# A nanobody against a SnoaL-like domain-containing protein

The target is a SnoaL-like domain-containing protein from Roseobacteraceae.

Target sequence: MTDTKSQSEAERVVRTFLAALEARDLDTARALTGPGFEMRFPGTGAMTDFAELMDWAAGRYRRVGKTIDAVESFADEAKSVVYTRGTLAGDWPDGTPFDGIRFIDRFEIVDGRITDQQVWNDLAEMRAARPAEVQA

Starting nanobody, numbered sequentially along the chain: QVQLQESGGGLVQAGGSLRLSCAGSGRTFSNYFMAWFRQAPGKEREFVSSIDFSGSSKVYRDSVKGRFTIARDNAANAVYLQMNSLKPEDTAVYYCAAIDLDDPKPYWGQGTQVTVSS

All structures and binding outcomes here come from computed predictions, not measurements.

## D52R

The substitution D52R, in CDR2, is predicted to impair binding severely. Binder Asp52 lies near the like charge of target Glu9, whereas arginine forms a salt bridge with it and rests against target Gly112. However, binder Phe53 leaves Glu9, and binder Ser50 and Leu101 lose hydrogen bonds to target Ala31 and Thr16, respectively. Accommodating the long side chain probably costs more than the charge pair returns. The starting design remains the incumbent, the best so far.

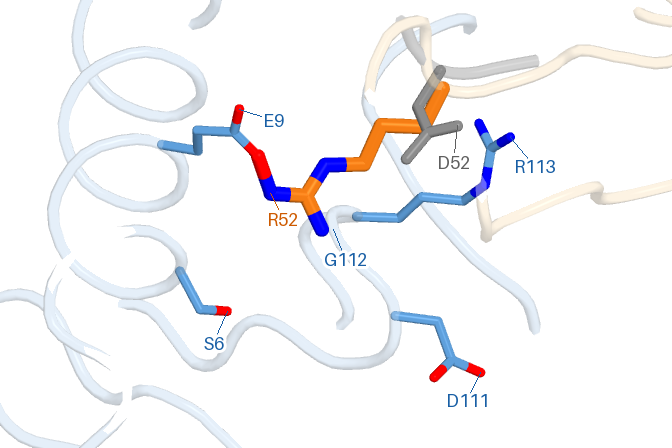
D52R near target Glu9 and Gly112, with the old side chain gray, the new one orange and target residues blue. These views use one predicted model apiece and draw its polar contacts as dashes; a bond that most other predictions lack is treated as absent in the text.

## P104K

With P104K, in CDR3, predicted affinity increases. Proline contacts target Ala19, while lysine extends along the helix to Arg15 and Thr16 as well. Its long methylene chain plausibly supplies useful packing, despite the arginine's positive charge. Binder Ser57 also settles against target Asp111. This design becomes the incumbent.

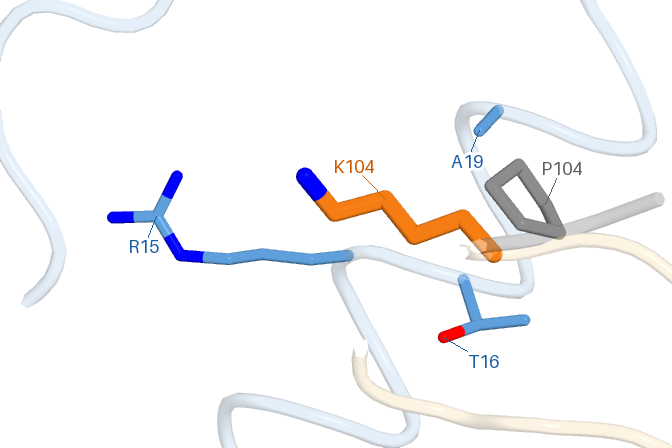
P104K beside target Arg15, Thr16 and Ala19.

## F53N

The CDR2 substitution F53N is expected to reduce affinity sharply and is dropped. The incumbent's phenyl ring lies against target Glu9. Small, polar asparagine probably cannot replace that broad surface, but the design has no reliably modelled position on the target.

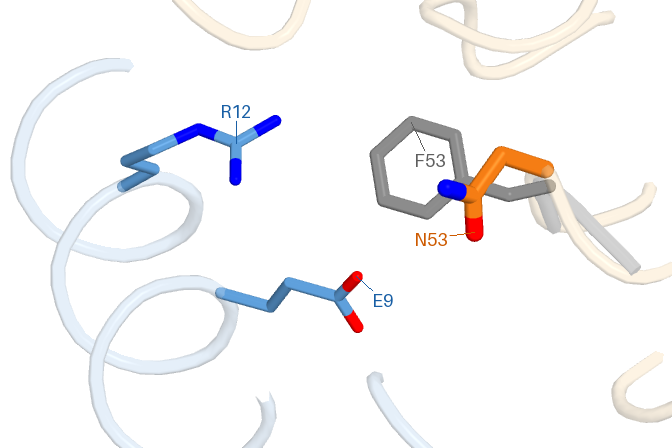
F53N superimposed on the incumbent's pose, near target Glu9 and Arg12.

## A35M

A35M, in CDR1, comes out far behind in the prediction. Alanine only grazes target Ala31; methionine reaches Thr28, and the nanobody shifts. Binder Ser54 and Leu101 gain contacts, but Ser50 loses its hydrogen bond to target Ala31 and its backbone bond to Arg113. The added bulk seems to unseat the binder, and alanine stays.

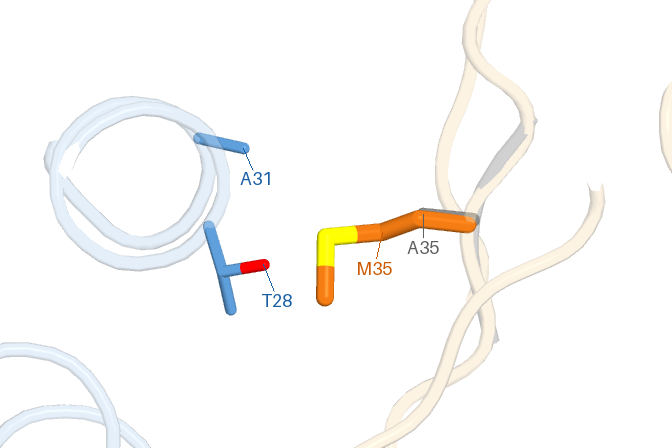
A35M near target Thr28 and Ala31, with the old binder laid onto the new pose.

## L101E

Predicted affinity decreases steeply with L101E, in CDR3, so leucine is retained. It lies across target Arg12, Val13 and Thr16, and its backbone hydrogen-bonds to Thr16. The glutamate design cannot be placed with confidence. A likely difficulty is stripping water from a carboxylate where a nonpolar side chain fitted.

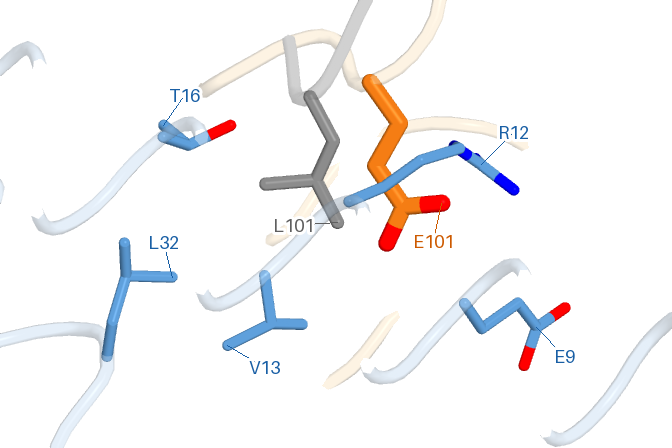
L101E overlaid on the incumbent's pose, beside target Arg12, Val13 and Thr16.

## I99Y

I99Y, also in CDR3, is predicted to diminish binding greatly and is discarded. Isoleucine sits against target Thr28. Tyrosine's larger, rigid ring may not fit beside this helix, although the modelled arrangement is too uncertain to show its contacts.

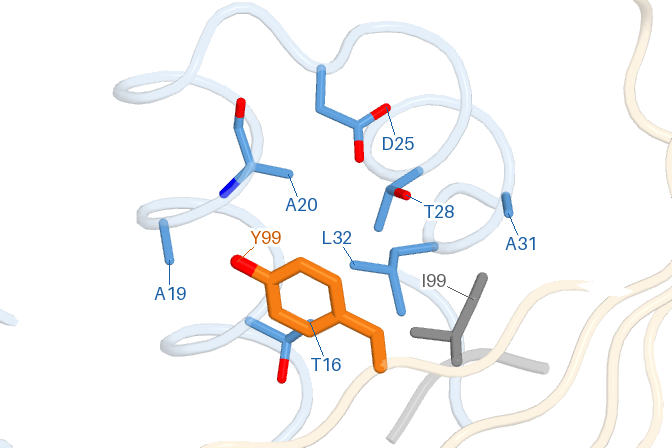
I99Y among target residues including Thr16, Thr28 and Leu32.

## V59W

The CDR2 substitution V59W is expected to reduce affinity substantially. Valine leans on target Arg113, and tryptophan adds contact with the Gly34 and Pro35 loop. Meanwhile, binder Phe33 parts from target Val13, and binder Ser50 loses its bond to target Ala31. The indole may cover more surface at the expense of overall fit. The incumbent stands.

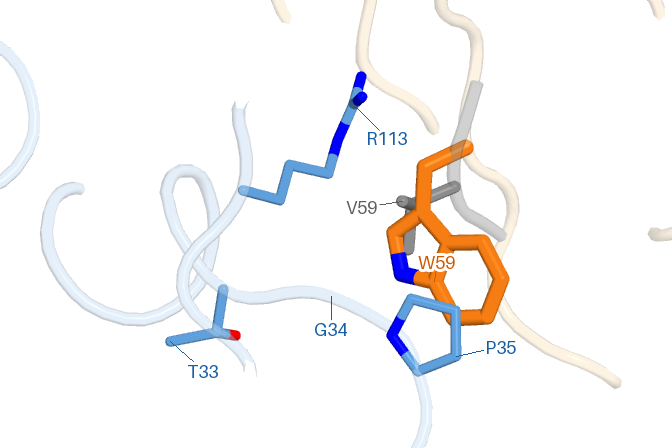
V59W beside target Gly34, Pro35 and Arg113.

## I99L

I99L falls far behind the incumbent in the prediction and is not kept. Both isomers touch target Thr28, so the contacts do not explain the loss. Taken with I99Y, it suggests that this CDR3 site depends on isoleucine's beta-branched shape as well as its hydrophobicity.

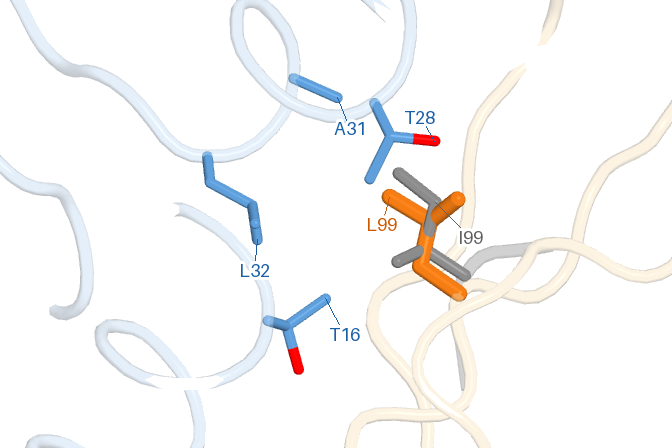
I99L near target Thr28, Ala31 and Leu32.

## S50Y

S50Y, in CDR2, is predicted to impair binding heavily, and serine remains. Ser50 hydrogen-bonds to the backbone of target Ala31 and engages Arg113 through both backbone and side chain. No dependable pose emerges for tyrosine, whose ring presumably crowds the site and carries the hydroxyl too far out.

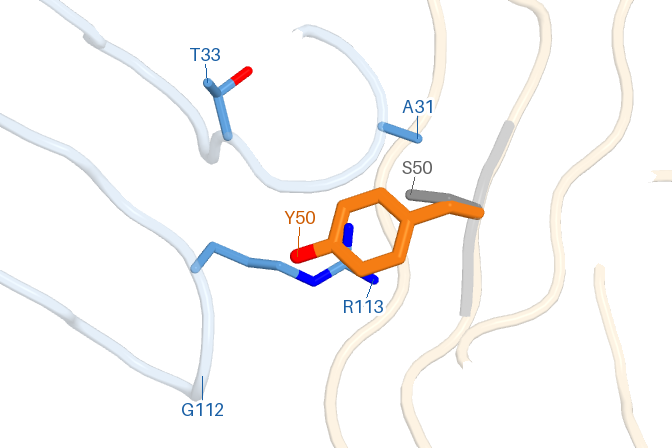
S50Y placed on the incumbent's pose, near target Ala31 and Arg113.

## P106T

P106T, in CDR3, is predicted to improve binding. Proline rests against target Asp25, whereas threonine hydrogen-bonds to target Thr28. Its hydroxyl offers a directional interaction unavailable to the proline ring, and its compact shape may also suit the site. The new incumbent carries both P104K and P106T.

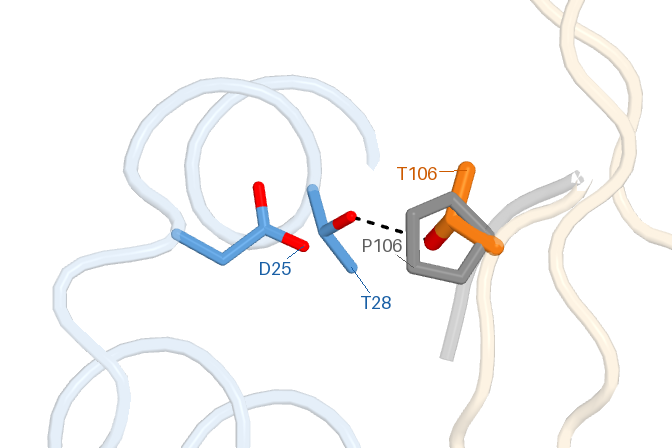
P106T beside target Asp25 and Thr28.

## K58T

Predicted affinity is essentially unchanged by K58T, in CDR2. Either residue only brushes target Arg113, which may explain the indifference to length and charge. Binder Phe33 loses contact with target Val13 at little apparent cost. The incumbent keeps lysine.

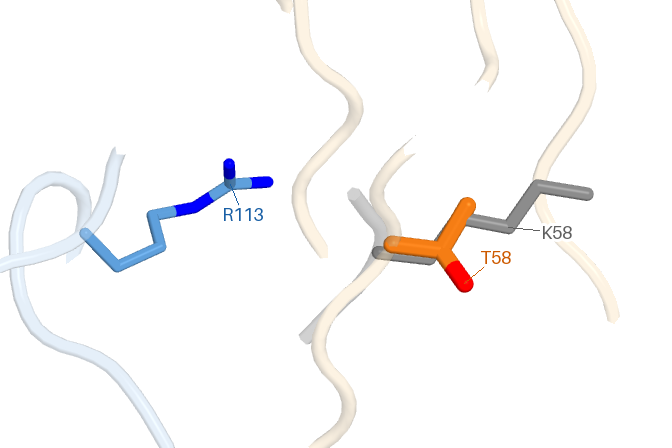
K58T near target Arg113.

## S54D

With S54D, in CDR2, predicted affinity decreases sharply, and the substitution is dropped. Serine has no persistent target contact. Aspartate forms a salt bridge with target Lys5 but also approaches Glu9, where repulsion may outweigh the attraction. Binder Phe33 and Ser50 also lose their respective contacts with target Val13 and Ala31.

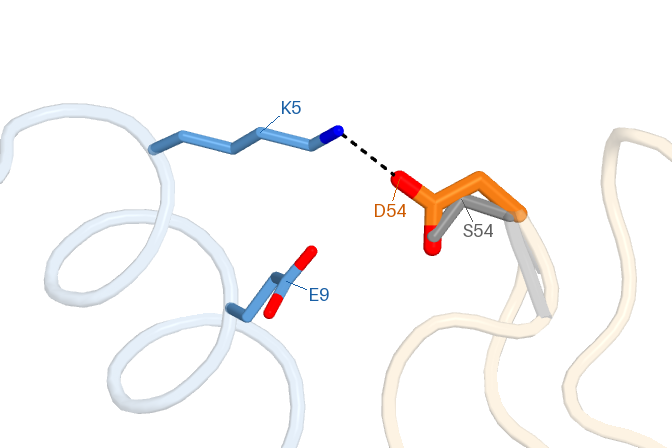
S54D near target Lys5 and Glu9, with the old binder superimposed on the new pose.

## T106N

T106N is predicted to diminish binding greatly, so threonine stays in CDR3. Both residues hydrogen-bond to target Thr28, leaving the difference unexplained by contacts. The bond alone appears insufficient: threonine's branching or methyl group may matter too.

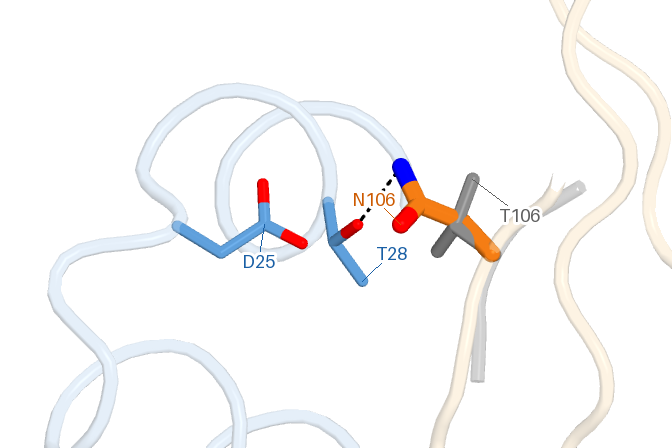
T106N beside target Asp25 and Thr28.

## S57T

S57T, in CDR2, comes out about level in the prediction and is not adopted. Threonine preserves serine's hydrogen bonds to target Arg113 and the Asp111 backbone. Binder Phe37 and Val59 gain packing with target Ala31 and Pro35, respectively, while binder Phe33 loses target Val13 and binder Ser50 loses target Ala31. Those same losses accompany V59W and S54D, so they probably do not explain those setbacks by themselves.

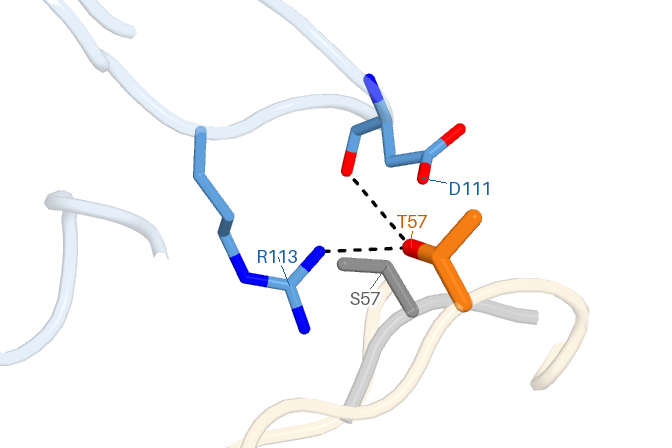
S57T beside target Asp111 and Arg113.

## K104N

K104N, in CDR3, leaves expected affinity about the same, and lysine is retained. Asparagine gives up target Arg15 but still lies against Thr16 and Ala19, adding a hydrogen bond to Thr16. The advantage over proline may therefore come from reaching Thr16 or freeing the backbone, with no need for positive charge.

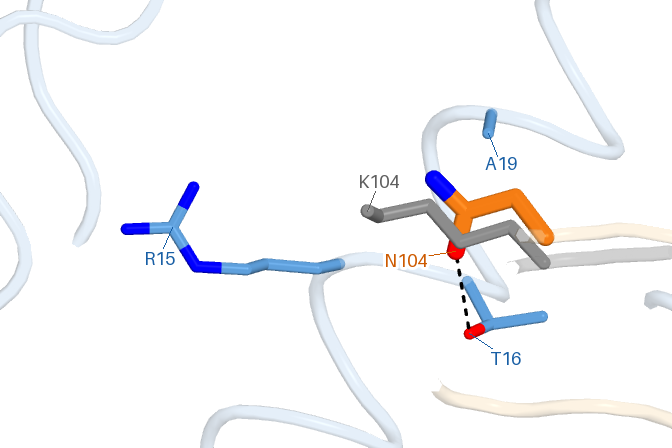
K104N beside target Arg15, Thr16 and Ala19.

## I51E

I51E, in CDR2, makes no appreciable difference to predicted binding. Both isoleucine and glutamate have only marginal contact with target Arg113, and no salt bridge appears. The incumbent is unchanged.

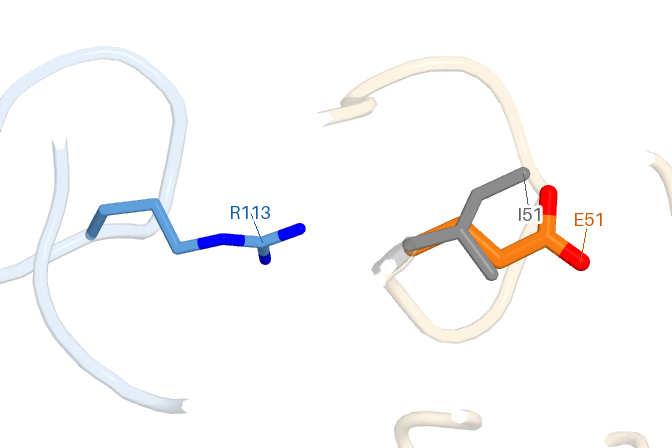
I51E near target Arg113.

## I51N

The I51N design roughly ties with the incumbent in the prediction and is set aside. Asparagine also only skims target Arg113. Tolerance of nonpolar, acidic and neutral polar residues suggests that this side chain contributes little to recognition.

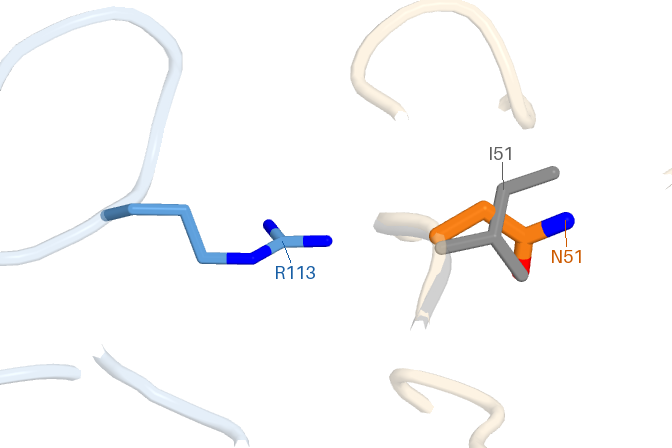
I51N near target Arg113.

## The final design: P104K and P106T

The best design combines P104K and P106T. It comes out far ahead of the starting nanobody in the prediction, with a confidently modelled interface.

Final sequence: QVQLQESGGGLVQAGGSLRLSCAGSGRTFSNYFMAWFRQAPGKEREFVSSIDFSGSSKVYRDSVKGRFTIARDNAANAVYLQMNSLKPEDTAVYYCAAIDLDDKKTYWGQGTQVTVSS

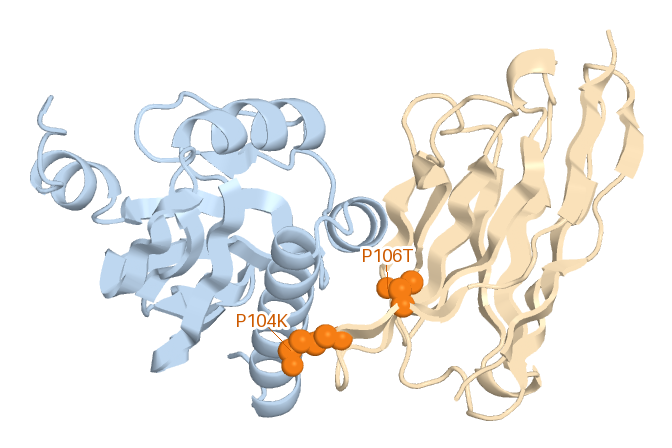
The final complex, with the target pale blue, the binder pale orange and the P104K and P106T side chains as orange spheres.

## What the target wants from a binder

Along the target's helices, the predictions favor a closely fitted CDR3: beta-branched Ile99 against target Thr28 and Leu32, nonpolar Leu101 across target Arg12, Val13 and Thr16, and Thr106 bonded to target Thr28. At binder position 104, either lysine or asparagine serves, each reaching target Thr16 and Ala19.

Around target Arg113, they favor small hydroxyl residues in CDR2, with serine at 50 and serine or threonine at 57, alongside compact Val59. Aromatic Phe53 is preferred against target Glu9, while binder positions 51 and 58 tolerate the changes tried.

Other modelled contacts remain untested by substitution. Binder Arg45 and Asp102 form salt bridges with target Asp27 and Arg12, respectively, and binder Phe33, Phe37, Phe47 and Trp108 supply aromatic packing.

The predictions disfavor bulky replacements at binder positions 35, 50, 52, 59 and 99, and acidic ones at 54 and 101. They also disfavor leucine at 99 and asparagine at 106, which keep the contact but change the shape. On this surface, an added salt bridge or a wider contact appears to be worth less than a side chain that fits.